# A minibinder against L-rhamnose mutarotase

## The starting design and how it sits

The starting design is an 88-residue minibinder against L-rhamnose mutarotase from Bacillales. All structures here are computed, and every effect on binding is a prediction that has not been tested by experiment.

Target: MSTTRTIGFKIAKLYPDQVKHYEQLHNEIPELNKKYMQEAGIISLRIFRDGVGLFMVVEADSMFEAPERFVDPVVEERWQQLTGACFSEMWVDANEIYAFTRRED

Starting binder: GIELYLDLKDGSTLKVTVRTRADHVLAELETKEGKQEFPFYYEASEEENEEIFEKIAKFIRENAKDPKEAELFIRHLRNVIRIRAIRP

In silico complex, binder last:
């Protein structure tokens, strides 16, 4: 059976005057937003910043389904309102061009 | 983006590529006949996106070589699209 663990890499950009605000929003990210990410199958999500550039690495189990998953649309909309104004360029995929994985066995 | 592959009845392979774009998650289905794109816009309702996904699922069920593989593929694709729509 093949693994359904995935690793994704995305890039985005912030307006320069929104960098501090964007970081503060994540320092205060609500528990419900974290719960929703876990229930979607995210194993880990990390965001790195250099200047205005953002780099996100996501590891997820794409076959995971939390029972009766529900995302309150008001909670999600609020998060998108708070963070969305920070982006000069919203998240897009980057292509993986090389990967080394230690051999099993 | 993430690439998923499925064997079809005619002996060819379906390739589905899922990519994150600024305002949507894009599923691109590629067959020997060409490419077809299915955008899942962040601002679309759950019903609108489910309608689009059911078109993809119908195509997969009608053309997959093995019905059991089709159902696993559909489940996998649905989850990949959901995960890639997450915007922290």
């Amino acid at each position: 059976m093949s693994t359904t663990r995935t690793i994704g890499f995305k890039i985005a950009k912030l307006y320069p005057d929104q960098v501090k605000h964007y970081e503060q929003l994540h320092n205060e990210i609500p528990e419900l937003n974290k719960k929703y990410m876990q229930e979607a199958g995210i194993i880990s999500l990390r965001i790195f910043r250099d200047g205005v550039g953002l780099f996100m690495v996501v590891e997820a189990d794409s076959m995971f389904e939390a029972p009766e998953r529900f995302v309150d649309p008001v909670v999600e909309e609020r998060w998108q309102q708070l963070t969305g104004a920070c982006f000069s360029e919203m998240w897009v995929d980057a292509n993986e061009i090389y990967a080394f994985t230690r051999r099993e066995d | 983006g993430i690439e998923l592959y499925l064997d079809l009845k005619d002996g060819s392979t379906l390739k589905v590529t899922v990519r994150t774009r600024a305002d949507h998650v894009l599923a691109e289905l590629e067959t020997k006949e060409g490419k077809q794109e299915f955008p899942f816009y962040y601002e679309a309702s759950e019903e609108e996106n489910e309608e689009i996904f059911e078109k993809i699922a119908k195509f997969i069920r009608e053309n997959a070589k093995d019905p059991k593989e089709a159902e696993l593929f559909i489940r996998h694709l649905r989850n990949v699209i959901r995960i890639r729509a997450i915007r922290p």

The binder's second helix lies along the target's A60–E65 stretch, which it meets with R75, H76, N79 and I83. Its tail follows, with I86 against target M37 and I42, R87 against Q80 and W91, and P88 among L45, I47 and M56. Binder T20, on the second strand, and R84, at the end of the helix, both engage target K10 and D93, while binder I2 rests on target T6. Each trial makes one mutation in the running best and is compared with it.

## The second strand and the tail

Trial 1 makes R19E, and predicted binding is stronger. The arginine, on the binder's second strand, only grazes target D93 and N95, and the glutamate just brushes D93. These contacts do not explain the gain. R19E is carried forward.

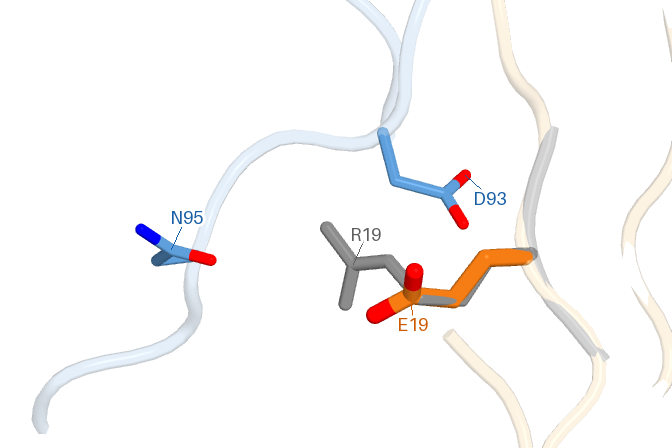
R19E near target D93 and N95, with the old side chain in gray, the new one in orange and target residues in blue. Only one of the repeated predictions is pictured each time, with dashes for its possible hydrogen bonds; the text follows the consensus of the predictions, so the two can differ.

Trial 2, P88Q, weakens predicted binding and is not kept. At the binder's tip, glutamine retains the backbone hydrogen bond to target Y22 and adds hydrogen bonds to H26 and W79. It still touches L45 and M56 but loses I47. This hydrophobic patch probably suits a compact nonpolar side chain better than a polar amide, even one that finds bonding partners.

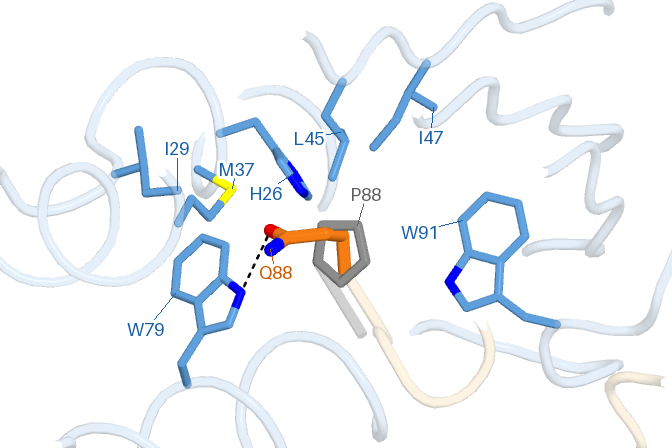
P88Q among target H26, L45, I47 and W79.

## The second helix and the tail

With L72M in trial 3, predicted binding is about the same, and leucine stays. Either side chain at this helix position only skims target M63, so the swap appears to matter little. A new backbone hydrogen bond from binder P88 to target W91 brings no evident benefit.

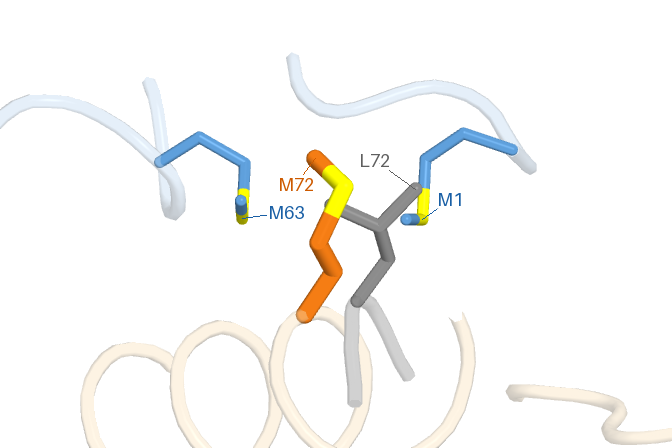
L72M beside target M1 and M63.

Trial 4 introduces N79Y, and predicted binding is weaker. The asparagine lies against target S62 and hydrogen-bonds to its backbone. Tyrosine instead reaches F64 and E65 and bonds to the backbone of A66. Other contacts shift too: binder I83 trades target S62 for I42, binder A85 and I86 gain contacts, and binder R82 and R84 lose hydrogen bonds to target A40 and K10, respectively. The larger ring may disturb how the helix sits. N79 is retained.

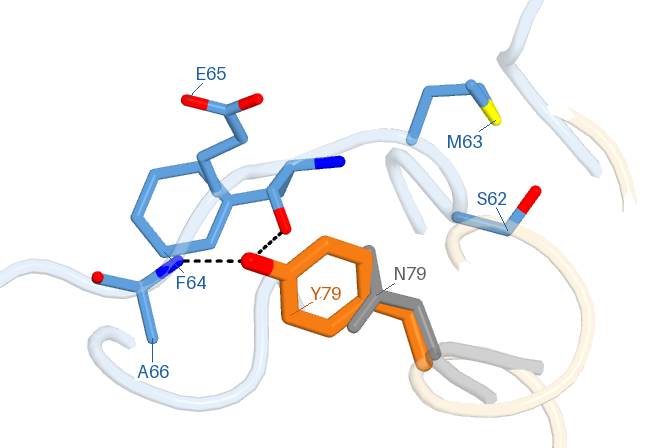
N79Y along target S62 through A66.

In trial 5, P88K makes predicted binding far weaker and is discarded. The model cannot place this variant reliably, so there are no new contacts to compare with proline's. A long, charged side chain is plausibly a poor match for target L45, I47 and M56, since burying it would strip water from its charge.

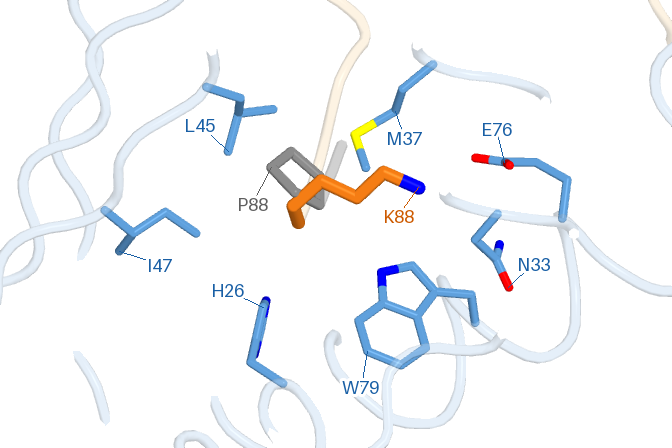
P88K with target H26, L45, I47, E76 and W79.

Trial 6 tries H76Q, which strengthens predicted binding. Histidine, on the second helix, touches target T4, S62 and M63 and hydrogen-bonds to S62. Glutamine gives up T4, keeps the rest and adds a hydrogen bond to the backbone of T3. Binder N79 also gains a bond to the backbone of target F64, although binder I83 leaves target S62 and binder R84 now sits near the like charge of target K10. The flexible amide probably helps by linking the target's N-terminus and its S62 loop. H76Q joins R19E in the running best.

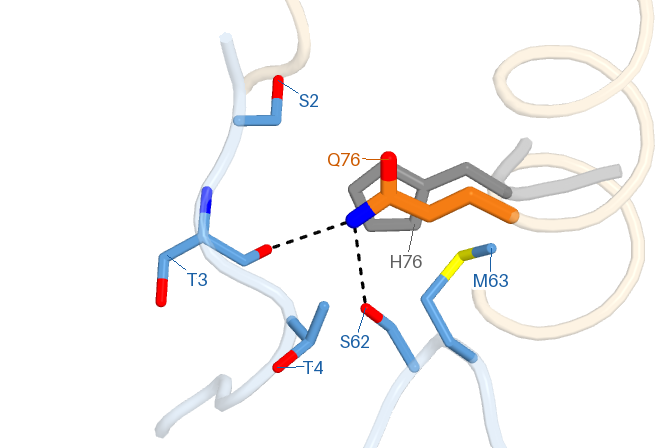
H76Q with target T3, T4, S62 and M63.

P88V, in trial 7, leaves predicted binding essentially unchanged. Valine covers target L45, I47 and M56 as proline does, and its backbone bonds to W91 as well as Y22. Nearby, binder I86 loses target M37 and gains a backbone hydrogen bond to K10. The tie fits a preference for small nonpolar residues at the tip. Proline remains.

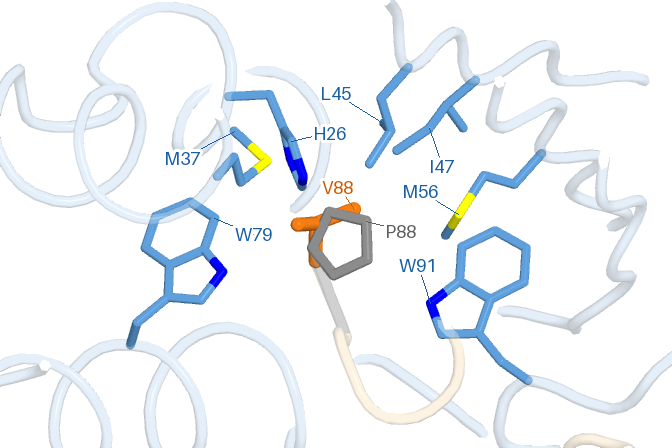
P88V among target L45, I47, M56 and W91.

## Charged positions along the second helix

Trial 8 makes R84Q, and the prediction is for stronger binding. Arginine forms a salt bridge with target D93 and bonds to K10 through its backbone, but it also holds a positive charge close to that lysine. Glutamine hydrogen-bonds to both with its side chain. A neutral amide can donate to the acid and accept from the amine, and relief of the repulsion likely outweighs the lost salt bridge. The running best now carries R19E, H76Q and R84Q.

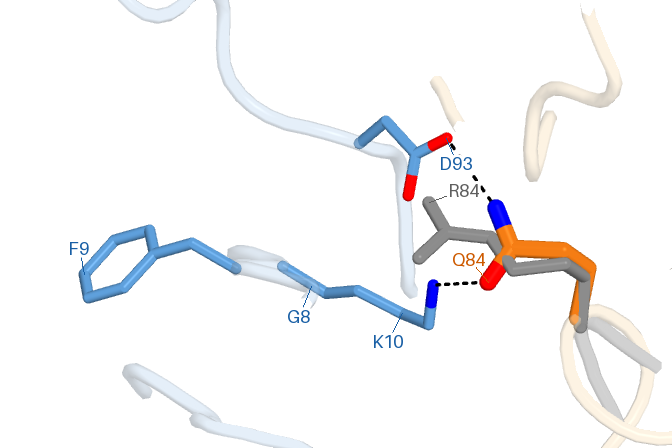
R84Q beside target K10 and D93.

After R75K in trial 9, predicted binding holds about level. Lysine preserves the salt bridge with target E65 but no longer lies closely against it, which suggests that the extra packing contributes little. Arginine is kept.

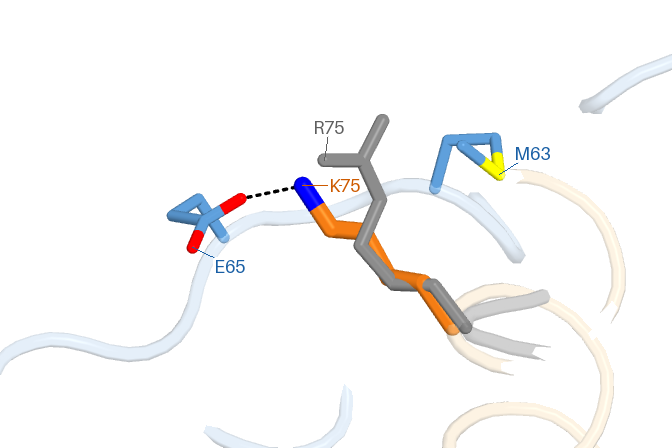
R75K near target M63 and E65.

Trial 10, E69V, has no clear effect on predicted binding and is not adopted. Glutamate makes only glancing contact with target M1, and valine makes no lasting contact at all, so the position appears peripheral. Elsewhere, binder R82 settles against target A40.

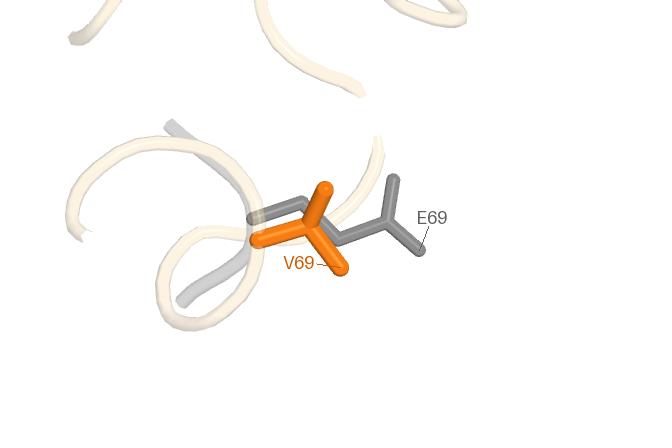
E69V on the binder, with no target residue near enough to be drawn.

## The target's N-terminus and S62 loop

Trial 11 tests Q76I, and predicted binding weakens. Isoleucine still touches target M63, but its side chain cannot form glutamine's hydrogen bonds to S62 and the T3 backbone. That loss is the likely cost, and a new contact between binder R82 and target A40 does not offset it. Q76 stays.

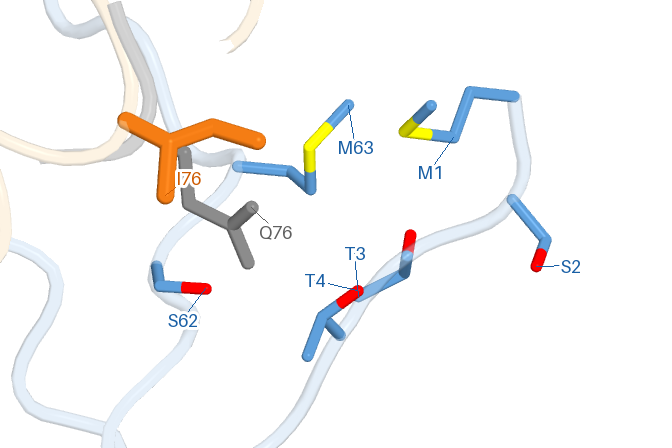
Q76I with target T3, S62 and M63.

Q76Y, in trial 12, gives weaker predicted binding and is dropped. The ring lies against target M1 and M63, and binder R82 again meets target A40, but the bonds to T3 and S62 are gone. Across histidine, glutamine, isoleucine and tyrosine, well-placed hydrogen bonds seem to matter more here than hydrophobic surface.

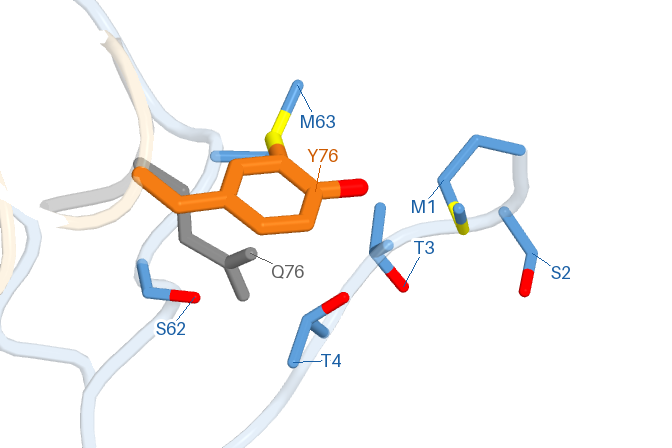
Q76Y with target M1, T3, S62 and M63.

Trial 13 makes L72A, with little change in predicted binding. In the running best, leucine now rests against target M63, which alanine hardly reaches. Binder P88 again picks up a backbone bond to target W91. With both methionine and alanine tolerated, position 72 probably carries little of the interface. Leucine is left in place.

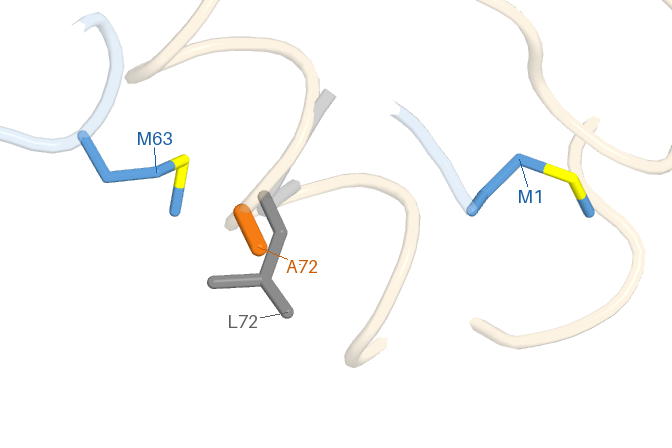
L72A beside target M1 and M63.

For Y5H in trial 14, predicted binding is much as before. Tyrosine, on the binder's first strand, hydrogen-bonds through its backbone to target S2, while histidine has no persistent target contact. That bond appears dispensable, and the mutation is not carried forward.

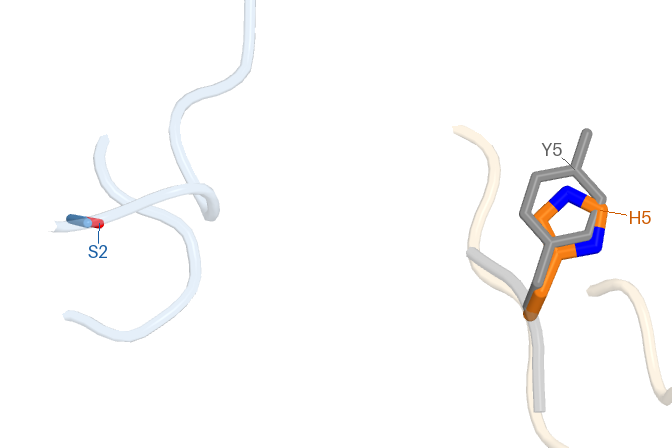
Y5H near target S2.

Trial 15 repeats N79Y, now alongside Q76 and Q84, and predicted binding comes out weaker. Asparagine here bonds to the backbones of target S62 and F64. Tyrosine spreads over S62 through E65 and makes neither bond. Binder R82 and P88 gain contacts with target A40 and W91, respectively, but broader contact apparently cannot replace the small amide's fit to the loop. N79 stays.

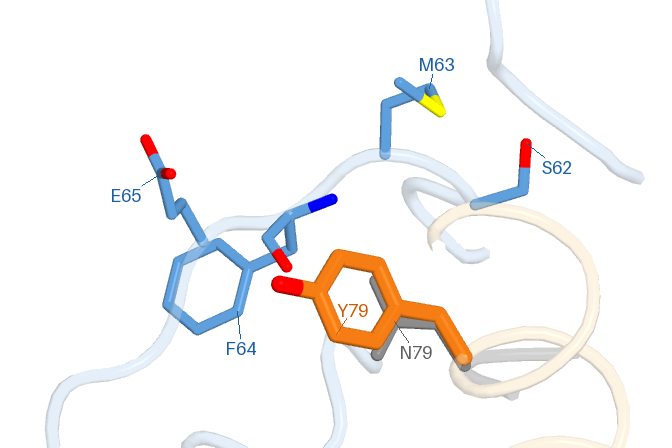
N79Y along target S62 through E65.

## The second strand and target D93

In trial 16, T20P leaves predicted binding far weaker. Threonine pairs backbone to backbone with target D93, hydrogen-bonds to K10, and touches K10, W91 and V92. Proline merely rests on V92 and D93, with all those hydrogen bonds lost. It has neither a backbone NH nor a hydroxyl and fits poorly in strands, which probably accounts for the large drop. T20 is retained.

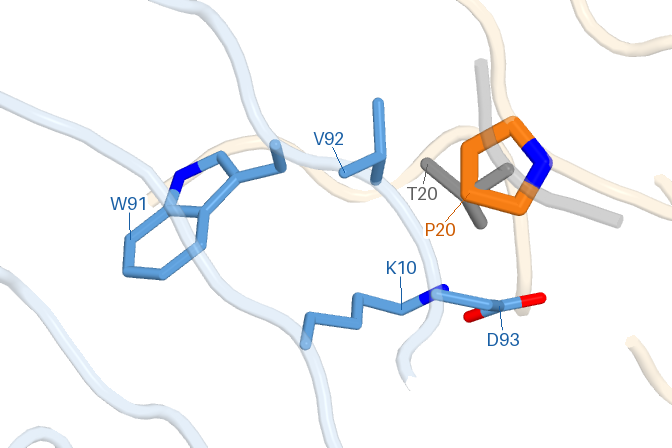
T20P with target K10, W91, V92 and D93.

## The whole interface

The best design overall carries R19E, H76Q and R84Q. Its predicted binding is far stronger than that of the start, and its interface is modeled with confidence.

Final binder: GIELYLDLKDGSTLKVTVETRADHVLAELETKEGKQEFPFYYEASEEENEEIFEKIAKFIRENAKDPKEAELFIRQLRNVIRIQAIRP

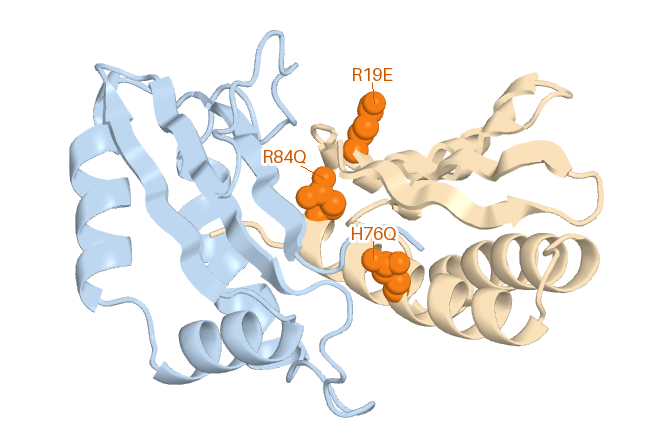
The final complex, with the target in pale blue, the binder in pale orange and the side chains that differ from the start as orange spheres.

The predictions favor a binder that meets this target's loops with hydrogen bonds. Binder T20 pairs with the backbone of target D93, Q76 links target T3 and S62, and N79 holds the backbone of target S62 and F64. Where target K10 and D93 sit together, neutral glutamine at binder position 84 is favored over arginine. Glutamate is also favored over arginine at 19, for reasons the contacts do not reveal.

At binder position 88, the predictions favor a compact nonpolar residue, proline or valine, against target L45, I47 and M56. Either arginine or lysine at 75 pairs with target E65. Binder I2, I83, I86 and R87 also contact the target but are not varied, and the mutations tried at 5, 69 and 72 make little difference. The choices to avoid, by these predictions, are proline at 20, lysine or glutamine at 88, isoleucine or tyrosine at 76, and tyrosine at 79.